A binder for this site on the single-stranded DNA-binding protein of Pseudomonadota faced a mixed chemical problem: covering aromatic side chains exposed on β-strands while accommodating the arginines, glutamates and polar loops around them.

Target sequence: MLNEATFETFGPVRKVESGENGRKWLRLTIPVDRGYMDGDTKVERTTWFEAVCFRPKLIEVIERLNVKDRRVRIRGDIIVGTREFEGRQIRETTFEIDRLDLLDPKPRD

Starting minibinder, 75 residues: NNLSDKEIRFLIMVYRRIAEMDDFTLEELAGAINSTKKLIRIAEGRGYKDDARYLKRILKKLERKYDKLKAKLEQ

Modelled complex:
């Protein structure tokens, strides 16, 4: 039985970061457009969503796809950890990617 | 080596998550141990005592996983 809290969102990838600390990791930053109209006024509301991938095979795929400035859909798990800081418990929420789909096909001439 | 405080916090989260995983090789665990030791030195050099203490707990978890896996592979 899987006990998972999950997320799904989409948008253009504006930042790709990667590194290796024993295990490869890759972080994507995606602006999620939550804007709306209030009468005739556009209200801008953007959530800058950060998600991280720890799965080596998926990281290889994402790197090969060259996703920077491409629209993607990402799905995965919401992970909440805690740690002690200055005598207090601090909750740290991370979004771990387990699937990525390209939404924008590469243009052809 | 000019890691920002935001980058340090992100790496602490990464190392915590790595320490919670069960599908690492010995090589991956050794690399994680070495990386955690380096981040501890950075945190100590900046006076970030709470971060260094937390990272030392992560290091112990990684070392236990390493020793356990090494013993399993050597039996």
């Amino acid at each position: 039985m899987l006990n998972e809290a999950t997320f799904e969102t989409f948008g253009p990838v504006r930042k790709v970061e990667s590194g290796e600390n024993g295990r490869k990791w890759l972080r994507l930053t995606i602006p999620v457009d939550r804007g709306y109209m209030d009468g005739d006024t556009k209200v801008e509301r953007t959530t800058w969503f950060e998600a991280v991938c720890f799965r080596p095979k998926l990281i290889e795929v994402i790197e090969r796809l060259n996703v920077k400035d491409r629209r993607v859909r990402i799905r995965g798990d919401i992970i909440v950890g805690t740690r002690e800081f200055e005598g207090r418990q601090i909750r740290e929420t991370t979004f771990e990617i387990d699937r990525l789909d390209l939404l924008d096909p590469k243009p052809r001439d | 080596n000019n890691l920002s405080d935001k980058e340090i916090r992100f790496l602490i989260m990464v190392y915590r998550r790595i320490a919670e995983m069960d599908d690492f090789t010995l090589e991956e665990l050794a690399g994680a141990i070495n990386s955690t030791k380096k981040l501890i030195r950075i945190a100590e050099g900046r006076g970030y005592k709470d971060d260094a203490r937390y990272l030392k707990r992560i290091l112990k978890k990684l070392e236990r996983k390493y020793d356990k896996l090494k013993a399993k592979l050597e039996q």

Nothing was measured in a laboratory: all structures and outcomes came from computation.

At the start, the binder's first helix lay across target Trp25, Phe54 and Thr94. The following loop and second helix met the target loop from Asn21 to Arg23, and the third helix reached target Arg83, Phe85 and Glu86. Each step mutated the incumbent, the best binder design so far.

Step 1 combined Ile18Phe, Asp23Phe and Arg57Lys for a predicted gain, giving a new incumbent. Ile18 had touched only target Arg23, whereas the larger Phe18 also reached Asn21 and Phe54. Lys57 formed a new salt bridge with target Glu84, while Phe23 gave up the aspartate's bridge to target Arg23. The new contacts plausibly outweighed that sacrifice, though no mutation was tested alone.

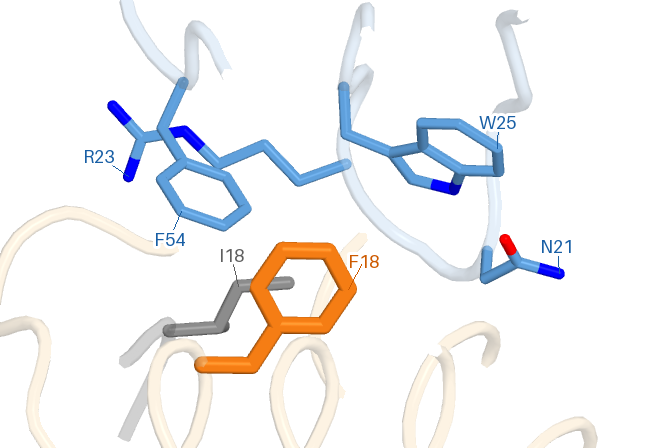
Ile18Phe, with the old side chain gray, the new one orange, and target Asn21, Arg23, Trp25 and Phe54 blue. Here and below, any dashes link polar atoms that lie close in one sampled model; the text follows the consensus of the predictions, so the two can differ.

In step 2, Tyr15Phe, Arg17Leu and Gly31Ser came out far behind in the prediction. Leu17 still rested against target Phe54 but could not replace the arginine's salt bridge to Glu96. Phe15 lost a hydrogen bond to target Asn21, and Ser31 gained one to the backbone of target Gly22. Depriving the glutamate of its partner was a likely cost.

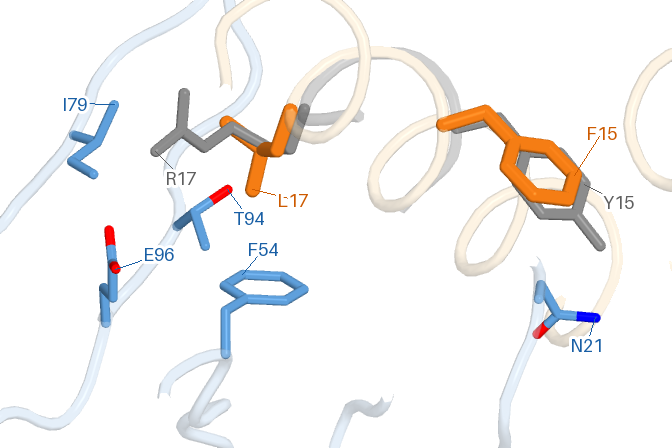
Arg17Leu and Tyr15Phe with target Asn21, Phe54, Thr94 and Glu96.

Met13Phe, Lys49Tyr and Asp50Thr, in step 3, underperformed in silico. Phe13 added contact with target Val52, but binder Phe10 lost that same partner and binder Val14 lost target Phe54, suggesting that the rigid ring displaced its neighbours. Position 49 remained without a stable contact, and Thr50 still touched target Phe85.

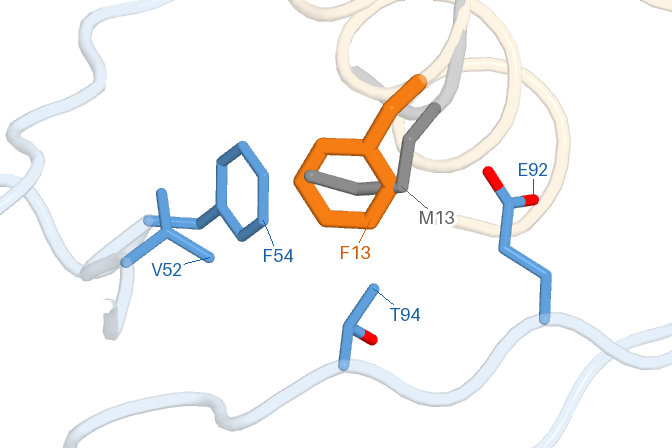
Met13Phe among target Val52, Phe54, Glu92 and Thr94.

Step 4 paired Glu28Phe with Arg53Lys, and the predicted effect was strongly negative. Glu28 had only grazed target Gly22 and Arg23. Phe28 reached target Lys24, while binder Tyr15 and Phe18 both lost their packing against target Asn21. Neither residue at position 53 made a lasting contact, so the bulky ring may have changed how the target loop was seated.

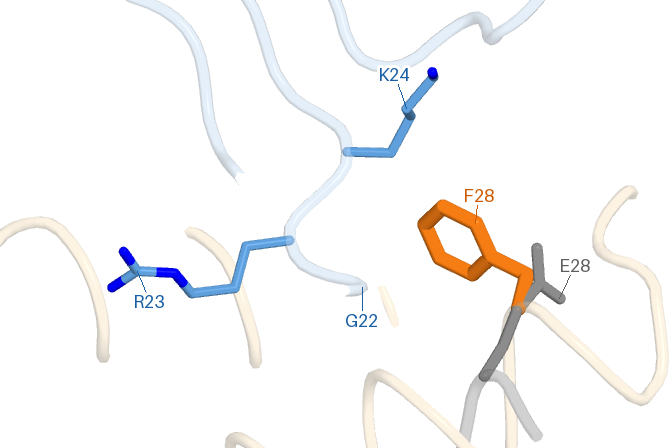
Glu28Phe beside target Gly22, Arg23 and Lys24.

Val14Ala, Arg16His and Phe23Trp brought a large predicted loss in step 5. Val14 had covered target Trp25 and Phe54, while the other two positions were peripheral. Alanine would bury less of those rings, but the complex could not be modelled reliably, leaving the cause uncertain.

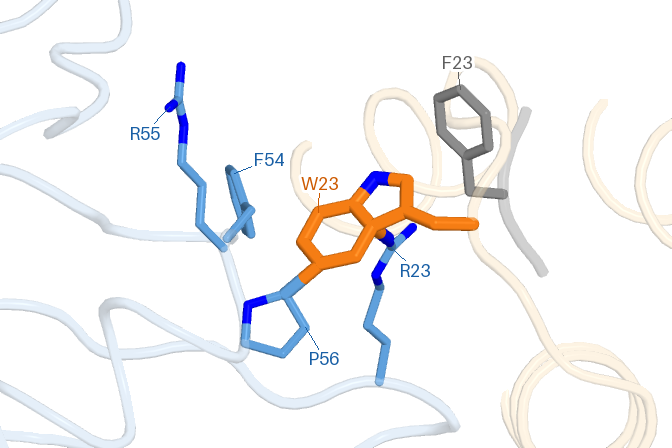
Phe23Trp with target Arg23, Phe54, Arg55 and Pro56.

Step 6, with Lys6Ile, Phe10Ile and Phe23Tyr, fell far behind in the prediction and yielded no dependable placement. Lys6 had paired with target Glu50, and Phe10 had lain against target Trp25, Arg27 and Val52. Isoleucine offers neither a charge nor a flat aromatic face, so either replacement could have hurt.

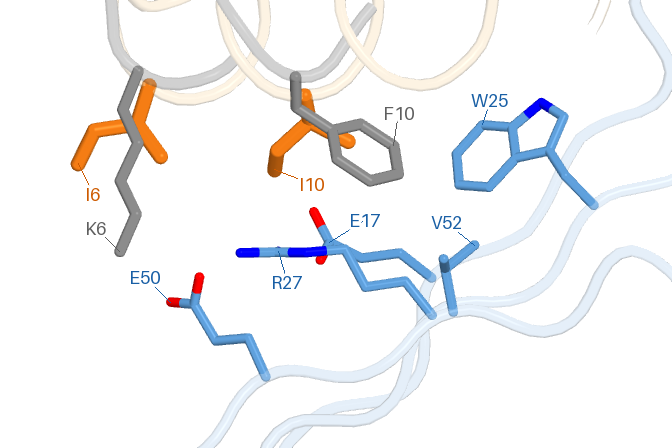
Phe10Ile and Lys6Ile with target Trp25, Arg27, Glu50 and Val52.

For Phe10Tyr, Glu28His and Asp51Leu in step 7, the predicted effect was strongly negative. Leucine could not keep Asp51's salt bridge to target Arg83, and tyrosine added a polar hydroxyl to a ring that had touched nonpolar target Val52. Both were plausible penalties, although the variant's binding geometry was too uncertain to show new contacts.

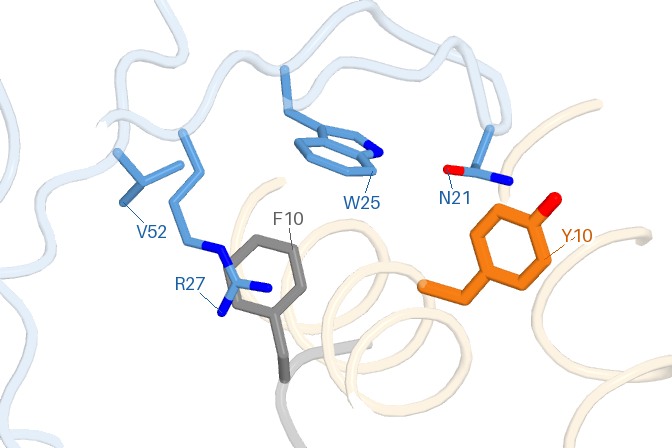
Phe10Tyr laid onto the earlier design's pose, with target Asn21, Trp25, Arg27 and Val52.

Step 8 introduced Phe18Lys and Glu28Ser, which underperformed heavily in silico. No trustworthy arrangement of the complex emerged. Phe18 had spanned target Asn21, Arg23 and Phe54. Replacing it with a cation while removing a nearby carboxylate probably suited the positively charged arginine poorly.

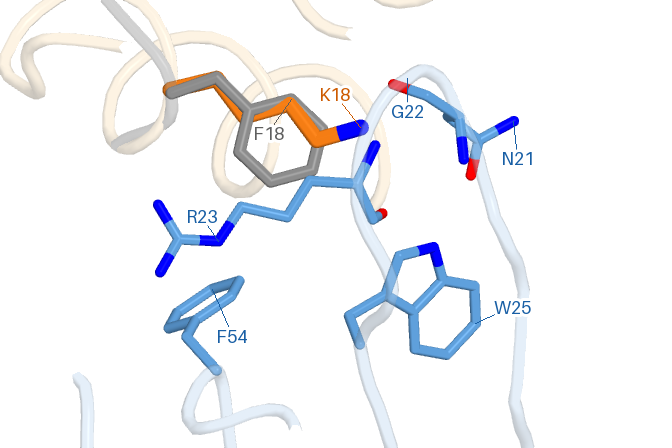
Phe18Lys laid onto the earlier design's pose, with target Asn21, Arg23, Trp25 and Phe54.

Arg17Tyr and Arg53Tyr gave a large predicted loss in step 9, again without a reliable complex. Arg53 had lacked a stable target partner, but Arg17 had both lain against target Phe54 and paired with Glu96. Tyrosine, like leucine earlier, could supply packing but no positive charge, which pointed to a role for that salt bridge.

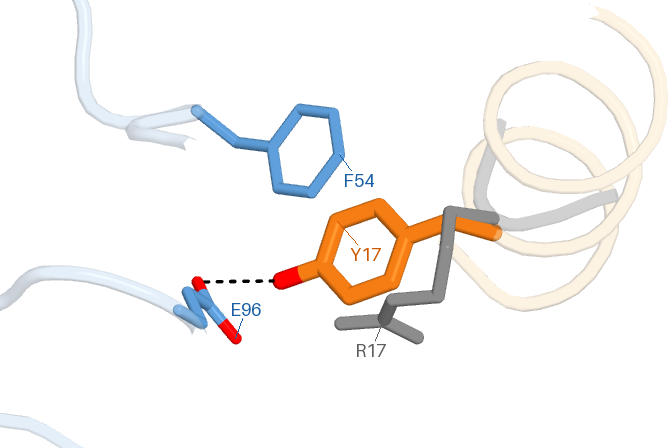
Arg17Tyr beside target Phe54 and Glu96.

In step 10, Tyr15Phe and Ala32Ile came out ahead in the prediction and were carried forward. Ala32 had scarcely reached the target loop, whereas Ile32 pressed against its Gly22 and Arg23. Binder Glu28 gained a salt bridge to target Arg23, and binder Leu11 met target Trp25. Phe15 still touched target Asn21 without the hydrogen bond. That bond thus appeared dispensable, shifting suspicion for step 2 toward Arg17Leu or Gly31Ser.

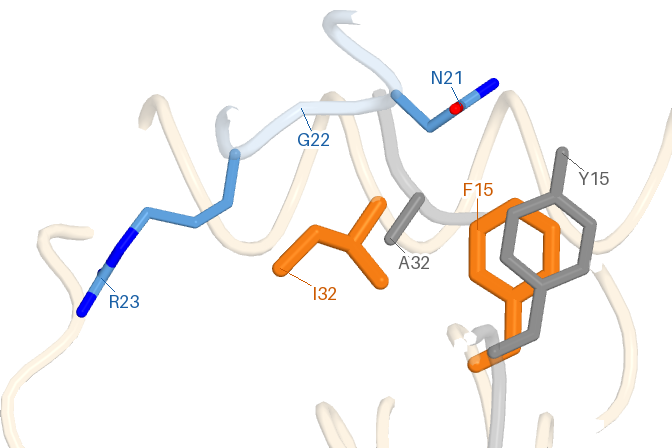
Ala32Ile and Tyr15Phe with target Asn21, Gly22 and Arg23.

Step 11 brought Met13Tyr, Phe15Asp and Phe18Leu, and a large predicted loss. Tyr13 added hydrogen bonds to target Thr94 and Glu96, and Asp15 exchanged packing for a hydrogen bond to target Asn21. Leu18 touched that asparagine but let go of target Arg23 and Phe54. Polar groups must shed water to bond, and here they apparently failed to repay the lost aromatic contacts.

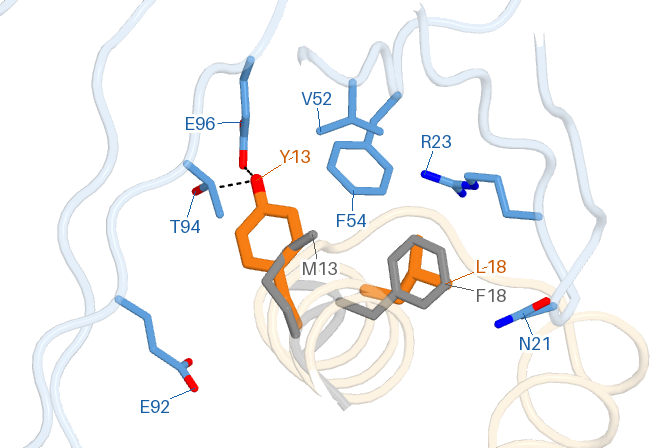
Met13Tyr and Phe18Leu with target Asn21, Arg23, Phe54, Thr94 and Glu96.

Phe10Tyr and Met21Phe, in step 12, underperformed by a wide margin in silico. Tyr10 kept target Trp25 and Arg27 but lost Val52. Phe21 touched target Phe54 as methionine had, while binder Met13 lost its contact there. Both Tyr10 variants had now fared poorly, suggesting an unwelcome hydroxyl, though neither isolated it.

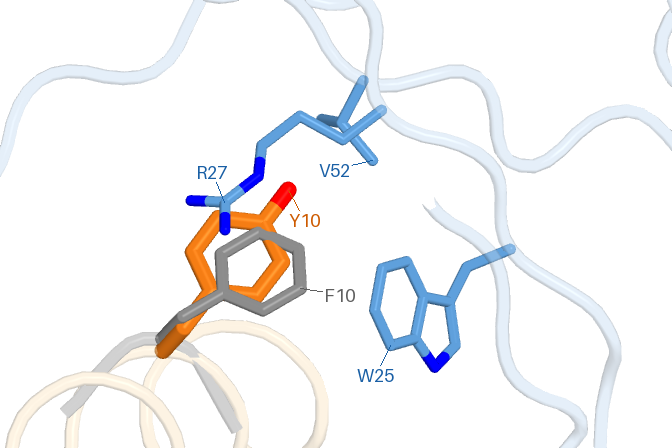
Phe10Tyr with target Trp25, Arg27 and Val52.

With Phe18Tyr and Ile32Met, step 13 left the prediction about level, and the incumbent stayed. Tyr18 kept the ring's contacts, added target Asn21 and hydrogen-bonded to the backbone of target Arg23. Met32 held target Gly22 but lost Arg23. Either both mutations were tolerated or their effects cancelled.

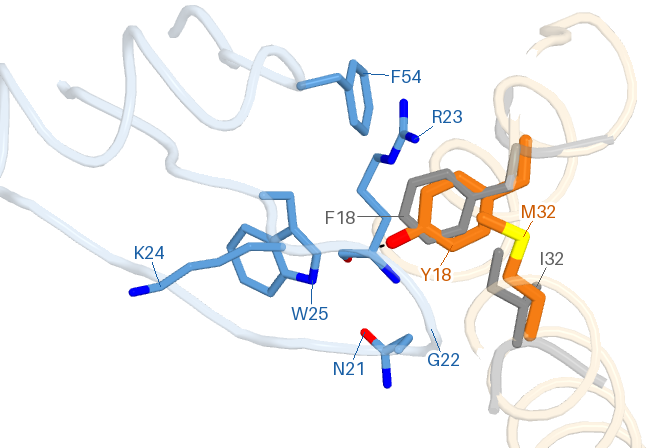
Phe18Tyr and Ile32Met with target Asn21, Gly22, Arg23 and Phe54.

In step 14, Leu11Phe, Phe23Asp and Ile32Thr outperformed the incumbent in silico and were kept. Phe11 retained target Trp25 and added Asn21. Where Phe23 had hardly touched target Arg23, the restored aspartate made a salt bridge and a backbone hydrogen bond. Thr32 traded packing for a hydrogen bond to the backbone of target Asn21. Polar partners seemed to suit this loop, though the credit belonged to the set.

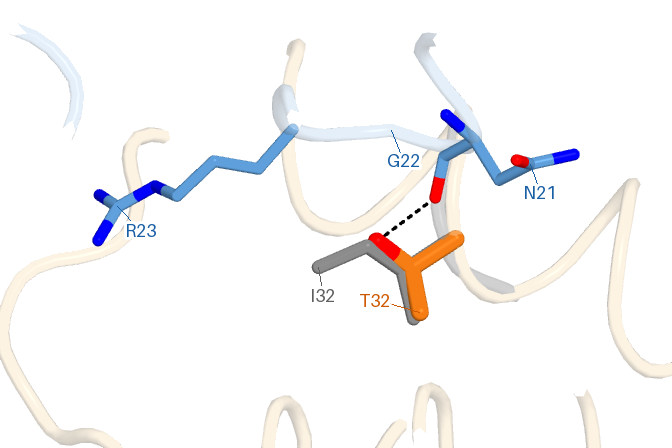
Ile32Thr beside target Asn21, Gly22 and Arg23.

Phe24Leu and Tyr54Asp made little predicted difference in step 15 and were not retained. Leu24 preserved the contact with target Arg23, so a ring seemed unnecessary there. Asp54 largely lost the tyrosine's contact with target Arg83 and formed no salt bridge in its place.

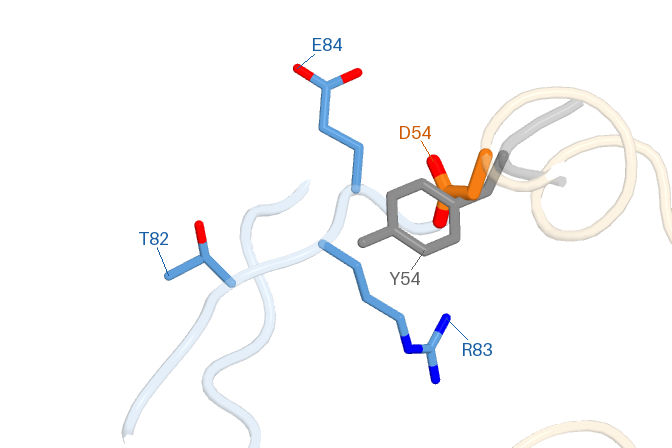
Tyr54Asp near target Thr82, Arg83 and Glu84.

Step 16, Asp23Asn with Tyr54Leu, was roughly neutral in the prediction, so the incumbent stood. Asn23 kept the backbone hydrogen bond to target Arg23 without the salt bridge. Leu54 only brushed target Arg83, and binder Asp51 lost its bridge to that residue. Those charge pairs looked dispensable, although new contacts, including a hydrogen bond from binder Arg16 to the backbone of target Thr82, may have compensated.

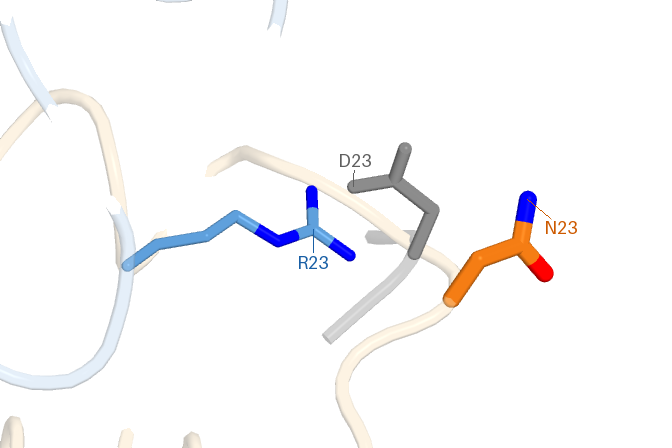
Asp23Asn beside target Arg23.

The best design came from step 14 and stood far ahead of the start in the prediction. It carried Leu11Phe, Tyr15Phe, Ile18Phe, Ala32Thr and Arg57Lys, with position 23 back at aspartate. Lys57's early salt bridge was no longer among its contacts.

Final sequence: NNLSDKEIRFFIMVFRRFAEMDDFTLEELAGTINSTKKLIRIAEGRGYKDDARYLKKILKKLERKYDKLKAKLEQ

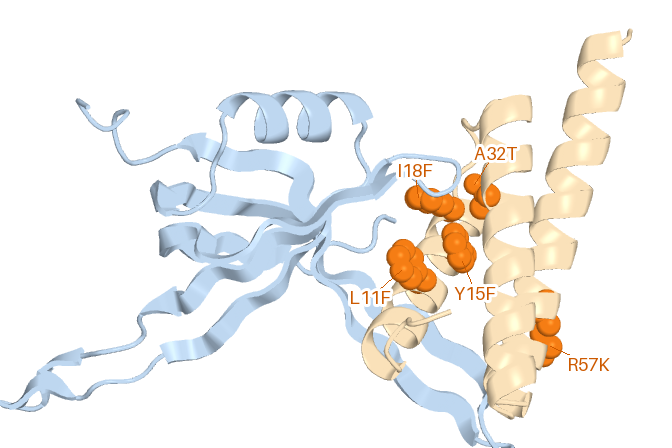
The final complex, with the target pale blue, the binder pale orange and side chains that differ from the start as orange spheres.

The predictions favored an interface carried by a largely hydrophobic face of the binder's first helix. Phe10 and Phe11 covered target Trp25, Phe15 met target Asn21, and Met13 and Val14, with the loop's Met21, gathered around target Phe54. An aromatic ring at position 18 spanned target Arg23 and Phe54, while Lys6 and Arg17 supplied positive charges for target Glu50 and Glu96. Near the target loop, the favored design used small hydrogen-bonding residues at binder positions 23 and 32 and kept Glu28. Binder positions 24 and 54 appeared more tolerant.

With the caution that mutations always came in groups, the predictions disfavored binders that replaced Phe10 or Arg17, put a ring at 13 or 28, shrank Val14, or exchanged the ring at 18 for leucine or lysine.